# Nanobody variants against bacterial PncC

PncC is a bacterial nicotinamide-nucleotide amidohydrolase. The site considered here combines helical stretches near both ends of its chain with a short length of strand.

Target sequence: MDTQFLAEQVGQLLQQRGLSLGLAESCTGGLVAAYITNVAGASGYFLGGIVAYSVEVKYRLLGVSRRTLKSHGAVSAETAQEMARGARERLRVDVAVAITGIAGPTGALPGKPVGLTFMALAGPDSTLVRKYLWAGDRRANRESSARAALELLAEYLEQH

Starting nanobody (VHH) sequence: EVQLVESGGGLVQPGGSLRLSCAASRFLILLYDLYWVRQAPGKGLEWVSEIGADDGTTKYPDSVKGRFTISRDNAKNTLYLQMNSLRPEDTAVYYCAAQRRIPGVGLTKDRGKRGQGTLVTVSS

Folding the sequences together gives this model.
């Protein structure tokens, strides 16, 4: 089943739960938002997203601390968590999903290979964090990240 | 709250057929490996069929292979079991079950779900 179908199903769950959604995207560049907004009626639950492509935008718009960025880098569990929390607060949504990673073909750092991706979901009472290592090219890695973000959201919604 | 509901069980003669359905609610089956298991009177649970989330690969034990067909309809959030050439030893309560697989993270230990069952009786 494709990513667009998953976006449709997640949208139905959000509507059924009465929950609003926001996004903080980096390596996916708005691809998750594109899947979500392809669903007719998405404005009923999706408030918007921030594409925080640079370190500075993560700090300024999402409130990711300079300490976290300095100590752990932009691609880390810690940064993903702060991006998600920041998006939830700034967008005033019930649930926010954040994605940060290295889509490639370049951009690897010591201990951080191409394909490394972290995701976080911030809800009212809990936060989920996931780490992935995608093995595809740039386009495939961005697509895998978009699908995984929607899967993380589906996991949260079935539990809550 | 019950998240999987089986239906389609009943009384059937040997050699007959039945189609079981399993409707899921409050979660998306497309993310799950799905199973049918059965429990004959006085016996433990026996695995009957499996269909994978990723590639839709089906698996069967020798006891039902060629007679039973598992299928899924992700759009209807429903799992099916077509049972043909039924035998008296197929008499059991049939349960559908689901287990979550998370790509890139691995298996989660506590994501299993099972329904309440539907009775199939194969008798003259």
């Amino acid at each position: 089943m494709d990513t667009q179908f998953l976006a449709e199903q997640v949208g139905q769950l959000l509507q059924q739960r009465g929950l609003s959604l926001g996004l903080a995207e980096s390596c996916t560049g708005g691809l998750v938002a594109a899947y979500i907004t392809n669903v007719a009626g998405a404005s009923g639950y999706f408030l918007g997203g921030i594409v925080a492509y640079s370190v500075e935008v993560k700090y300024r718009l999402l409130g990711v601390s300079r300490r976290t960025l300095k100590s752990h880098g932009a691609v880390s569990a810690e940064t993903a968590q702060e991006m998600a929390r920041g998006a939830r607060e700034r967008l005033r949504v019930d649930v926010a999903v954040a994605i940060t990673g290295i889509a490639g073909p370049t951009g690897a750092l010591p201990g951080k290979p191409v394909g490394l991706t972290f995701m976080a979901l911030a809800g009212p009472d809990s936060t989920l964090v996931r780490k992935y290592l995608w093995a595809g090219d740039r386009r495939a890695n961005r697509e895998s990240s978009a699908r995984a973000a929607l899967e993380l959201l589906a996991e949260y919604l079935e539990q809550h | 709250e019950v998240q999987l509901v089986e239906s389609g069980g009943g009384l059937v003669q040997p050699g007959g057929s039945l189609r079981l359905s399993c409707a899921a609610s409050r979660f998306l089956i497309l993310l799950y490996d799905l199973y049918w298991v059965r429990q004959a009177p006085g016996k433990g649970l026996e695995w009957v069929s499996e269909i994978g989330a990723d590639d839709g690969t089906t698996k069967y034990p020798d006891s039902v292979k060629g007679r039973f067909t598992i299928s899924r309809d992700n759009a209807k959030n429903t799992l099916y079991l077509q049972m043909n050439s039924l035998r008296p030893e197929d008499t059991a309560v049939y349960y559908c079950a689901a287990q979550r697989r998370i790509p890139g993270v691995g298996l989660t230990k506590d994501r299993g779900k099972r329904g309440q069952g539907t009775l199939v009786t194969v008798s003259s």

Numbering is sequential along each chain and follows no antibody scheme. The target's N-terminal helix presents F5, L6, Q9, V10, L13 and R17, the strand includes R130, K131 and Y132, and the C-terminal helix carries the acidic E151, E155 and E158.

All structures and binding effects described here come from computation rather than measurement. Each candidate is compared with the template, the best design so far. Initially that is the starting nanobody, which has no reliably predicted position on the target.

## The binder's CDR1 and mid-CDR3

Introducing F27R and G104L into the binder lowers its predicted affinity. CDR1 trades an aromatic ring for a positive charge, and CDR3 trades a flexible glycine for a bulky leucine. Neither design docks convincingly, so contacts cannot explain the loss. The template stays.

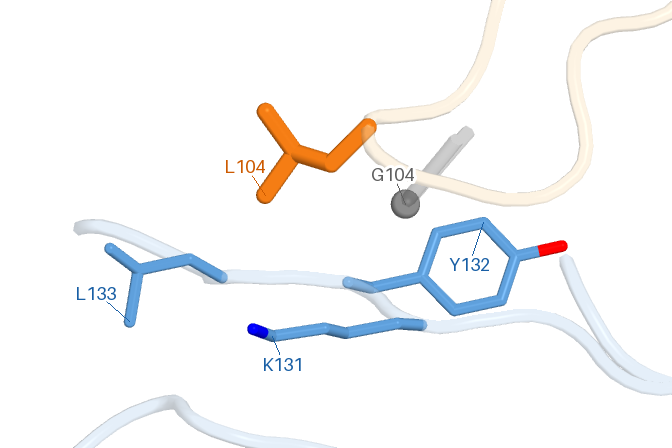
G104L near target K131, Y132 and L133, with the old binder laid onto the new pose (old residue gray, new side chain orange, target residues blue). Dashes in these pictures mark polar contacts in a single prediction; the text follows the consensus of the predictions, so the two can differ.

Given R26Y and P103H, the candidate is expected to roughly equal the template in binding. Both loops gain an aromatic side chain, but the binder's placement remains uncertain, and neither change is kept.

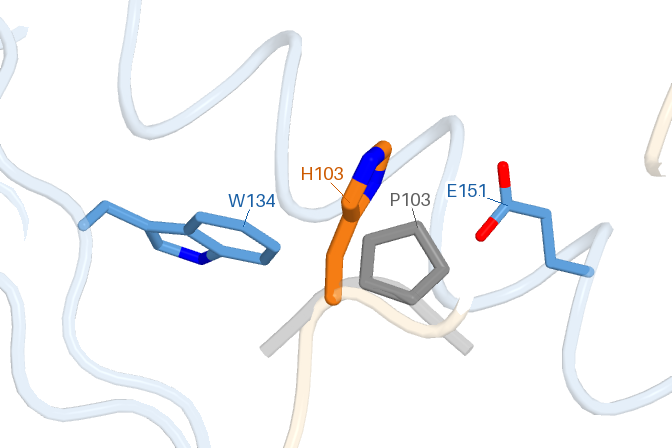
P103H, shown with target W134 and E151.

The predicted consequence of P103V and V105A is essentially unchanged binding. CDR3 loses a proline's backbone constraint and some hydrophobic bulk two residues later. There is still no dependable interface to interpret, and the starting design remains the template.

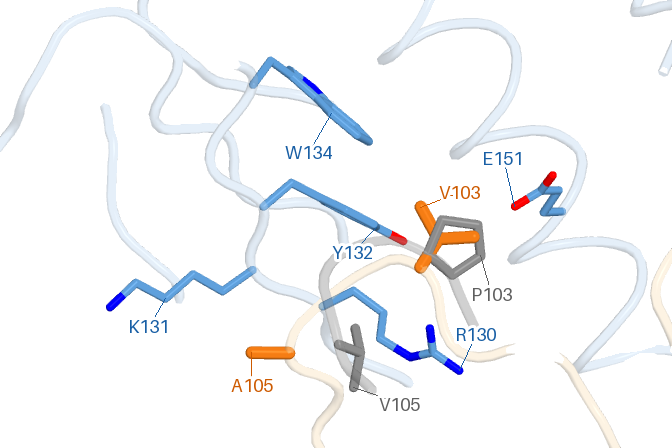
P103V and V105A, with target R130, K131, Y132, W134 and E151.

For predicted binding, P103V alone is highly beneficial, and this candidate becomes the template. The binder now takes a defined position, in which V103 only grazes target Y132. So light a contact suggests that the gain comes from loop shape, perhaps because valine allows a more extended backbone than proline. The previous candidate differs only by V105A, so alanine at 105 appears to cancel the benefit.

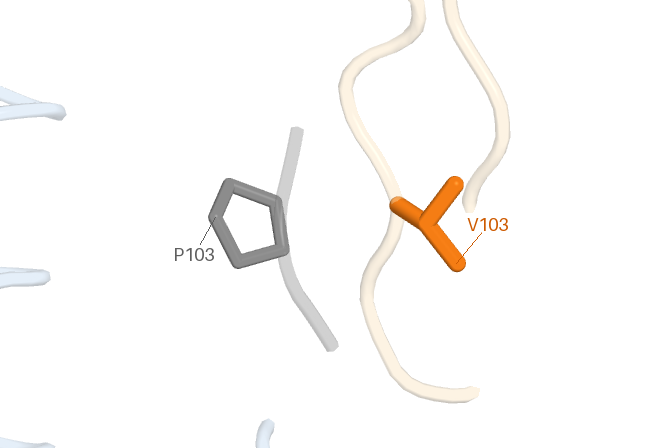
P103V, with the old binder superimposed on the new pose and no target residue near enough to draw.

## CDR1 on the N-terminal helix, CDR3 at target R130 and E155

Introducing L30I and K109R sharply lowers predicted affinity. In the template, binder L30 rests against target F5, L6 and Q9, while K109 forms a salt bridge with target E155, close to the like charge of target R130. The candidate can no longer be placed reliably. Isoleucine branches nearer the backbone and may fit the helix poorly, or arginine may press its charge closer to R130.

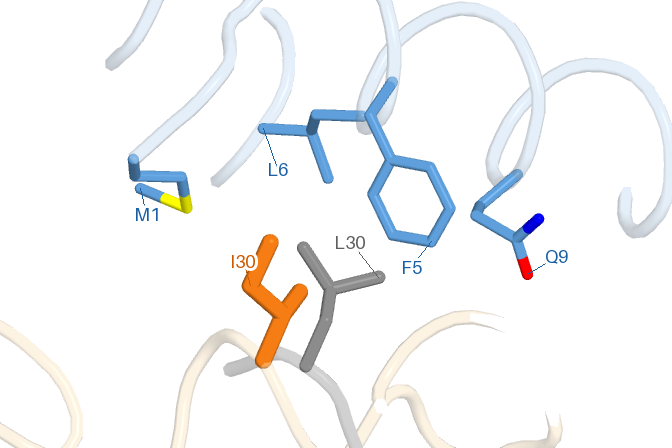
L30I beside target M1, F5, L6 and Q9.

Given R26F and I102N, the candidate is expected to fall far short of the template in binding. Binder R26 has a backbone hydrogen bond to target R17, and I102 lies against target E155, but with these changes no clear pose remains. Polar asparagine may replace isoleucine's packing poorly, although the phenylalanine could also be responsible.

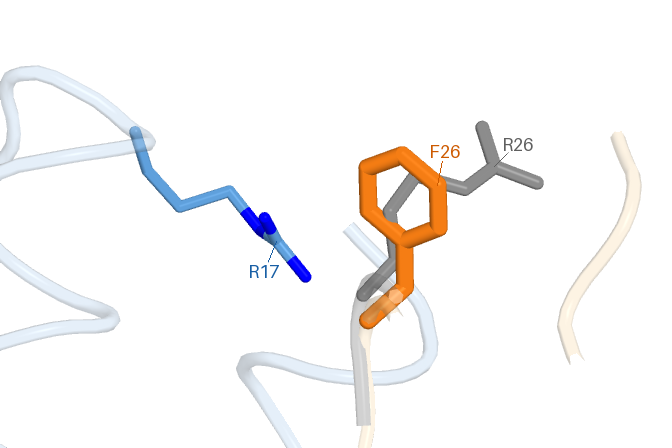
R26F next to target R17.

The computed consequence of L28M and I102L is greatly weakened binding. Binder L28 nestles among target Q9, V10 and L13 in the template, and I102 meets target E155. Both replacements are hydrophobic and similar in size to the originals, yet the docking becomes uncertain. Side-chain shape therefore seems to matter for at least one of these positions.

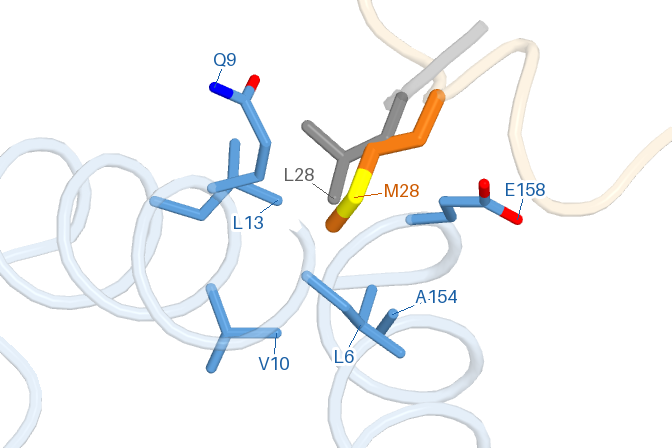
L28M among target L6, Q9, V10, L13, A154 and E158.

For modelled binding, R26N with L107F is strongly detrimental. The template has a backbone hydrogen bond from R26 to target R17 and sets L107 against target R130, whereas the candidate has no trustworthy placement. A rigid ring may fit the arginine's stem less well than leucine, or asparagine may alter CDR1. The template still carries only P103V.

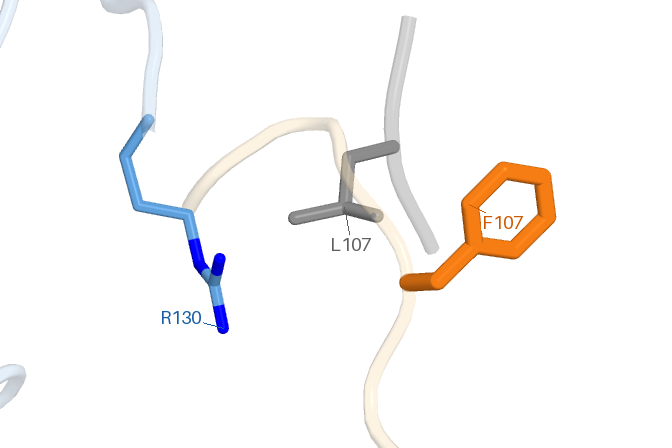
L107F by target R130, with the candidate laid onto the earlier design's pose.

## Target Y132 and the charged flanks of the site

Introducing G104A and K109I raises predicted affinity, and both changes enter the template. Binder G104 only skims target K131 and Y132, whereas alanine packs against Y132. I109 gives up the salt bridge to target E155 but also removes a positive charge near target R130, keeping faint contact with both. Better packing, less repulsion or both could account for the gain.

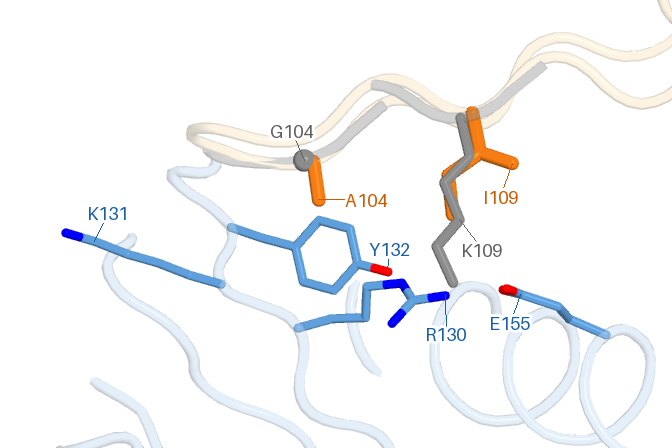
G104A and K109I, with target R130, K131, Y132 and E155.

Given L30M and R111I, the candidate is expected to surpass the template in binding, and it takes the template's place. Binder M30 covers the same target residues as leucine, F5, L6 and Q9, and its flexible chain may fit them more comfortably. Binder R111's salt bridge to target E155 gives way to a marginal contact between I111 and target E158. That bridge seems dispensable here, but the contacts do not reveal which change helps.

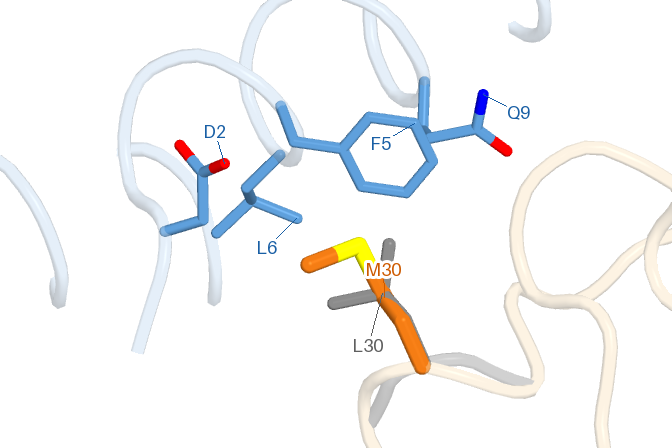
L30M beside target D2, F5, L6 and Q9.

The predicted consequence of R26F and L28M is much weaker binding. F26 removes a like charge near target R17 and just brushes R17 and E158. M28 keeps leucine's contacts with target Q9 and L13 and adds V10 and A154, but binder M30 loses its packing against Q9. The wider reach may come at the price of shifting CDR1. Each change has also appeared in another poor pair, though neither is tested alone.

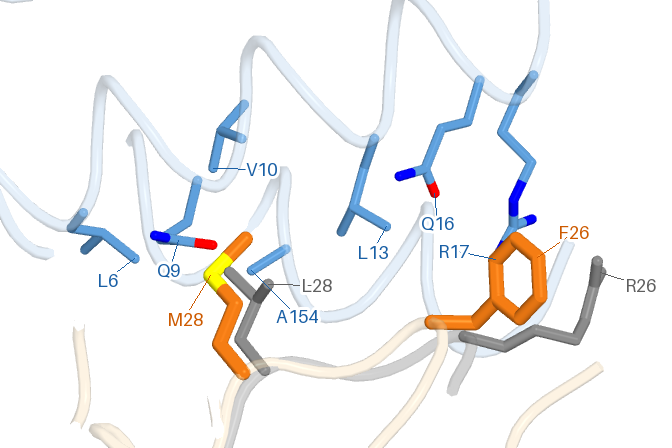
R26F and L28M, with target residues including Q9, V10, L13, R17 and A154.

## The acidic helix and the neighbouring strand

For predicted binding, R100Y is severely detrimental. Binder R100 forms a salt bridge with target E151, and with tyrosine in its place the complex loses its defined arrangement. This single change isolates the position: the likely reason is that a neutral ring cannot replace a long, positive side chain facing the glutamate.

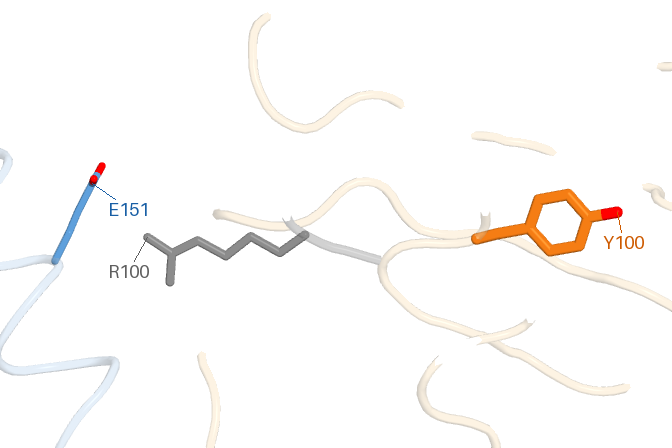
R100Y and target E151, with the candidate superimposed on the earlier design's pose.

Introducing A104S and K113Y lowers computed affinity. Serine, like alanine, sits against target Y132. Binder K113 hardly reaches target E158, while Y113 both packs against it and forms a hydrogen bond. Elsewhere, binder R26 gains a backbone hydrogen bond to target R17, and M30 meets target M1. These additions do not explain the loss, though placing serine's hydroxyl against a ring may carry a desolvation cost.

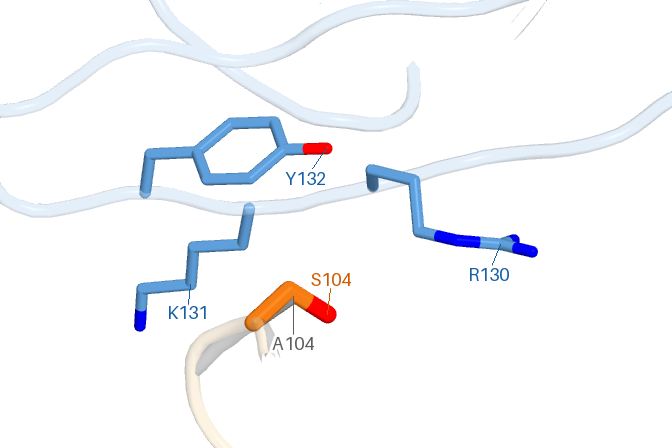
A104S with target R130, K131 and Y132.

Given Q99L and K113Y, the candidate is expected to bind far less well than the template. Y113 again replaces a glancing contact with packing and a hydrogen bond to target E158. Binder position 99 has no consistent target contact as either glutamine or leucine, so the interface offers no explanation. Q99 may support CDR3 from within, and K113Y, shared with the previous candidate, may itself be costly.

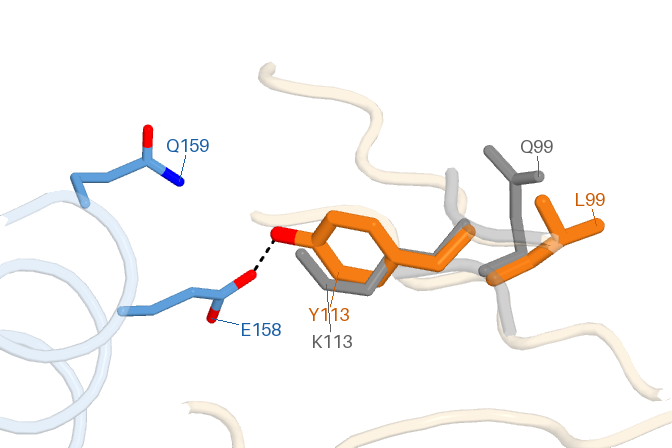
Q99L and K113Y, with target E158 and Q159.

The modelled consequence of V103L and V105F is a large loss of binding, and the template stays. L103 loses valine's light touch on target Y132. Binder V105 forms a backbone-to-backbone hydrogen bond with target K131 and packs against K131 and Y132, whereas F105 merely grazes target V129. The added bulk at one or both positions probably stops CDR3 from lying along the strand.

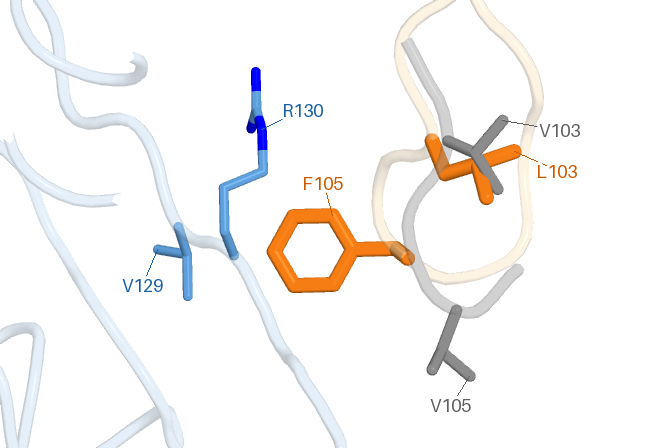
V103L and V105F near target V129 and R130, with the old binder laid onto the new pose.

## The whole interface

The best design of the series carries L30M, P103V, G104A, K109I and R111I. Its interface is confidently modelled, and it is predicted to bind far better than the starting nanobody.

Its sequence: EVQLVESGGGLVQPGGSLRLSCAASRFLIMLYDLYWVRQAPGKGLEWVSEIGADDGTTKYPDSVKGRFTISRDNAKNTLYLQMNSLRPEDTAVYYCAAQRRIVAVGLTIDIGKRGQGTLVTVSS

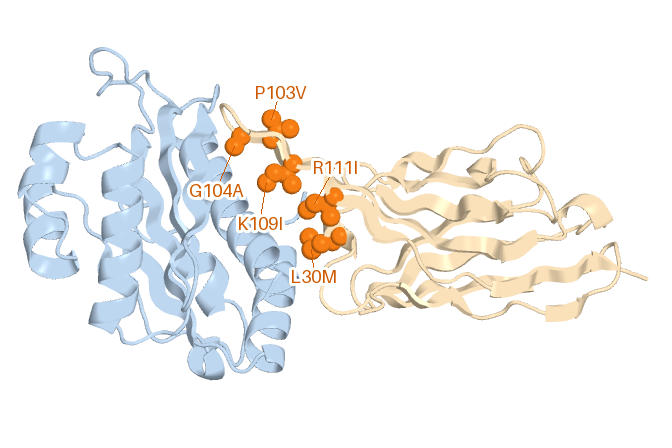
The whole complex, with the target pale blue, the binder pale orange and side chains that differ from the start as orange spheres.

Along the target's strand, the predictions favor compact nonpolar side chains in CDR3. Binder V103 appears to set the loop's shape, A104 lies against target Y132, V105 pairs its backbone with target K131, and L107 leans on target R130. Valine has the most direct support at 103 and 105.

On the acidic helix, they favor arginine at binder position 100, paired with target E151. Binder I102 packs against target E155, and the aromatic F27 and Y32 meet target E158, with Y32 adding a hydrogen bond. Salt bridges to E155 appear optional, since isoleucines at binder 109 and 111 both belong to improved candidates.

On the N-terminal helix, the favored design presents hydrophobic CDR1 side chains: L28 against target Q9 and L13, M30 against F5, L6 and Q9, and L31 between L6 and the acidic helix's E151. Framework N74 and A75 also cover target F5.

The predictions argue most clearly against tyrosine at binder 100, proline at 103 and alanine at 105. With less certainty, because the changes come in pairs, they disfavor extra bulk at 103 to 105 or 107, isoleucine at 30, serine at 104, tyrosine at 113, and the replacements tried for R26, L28, Q99 and I102 in the docked binder. Added contacts and conservative substitutions do not by themselves secure better predicted binding.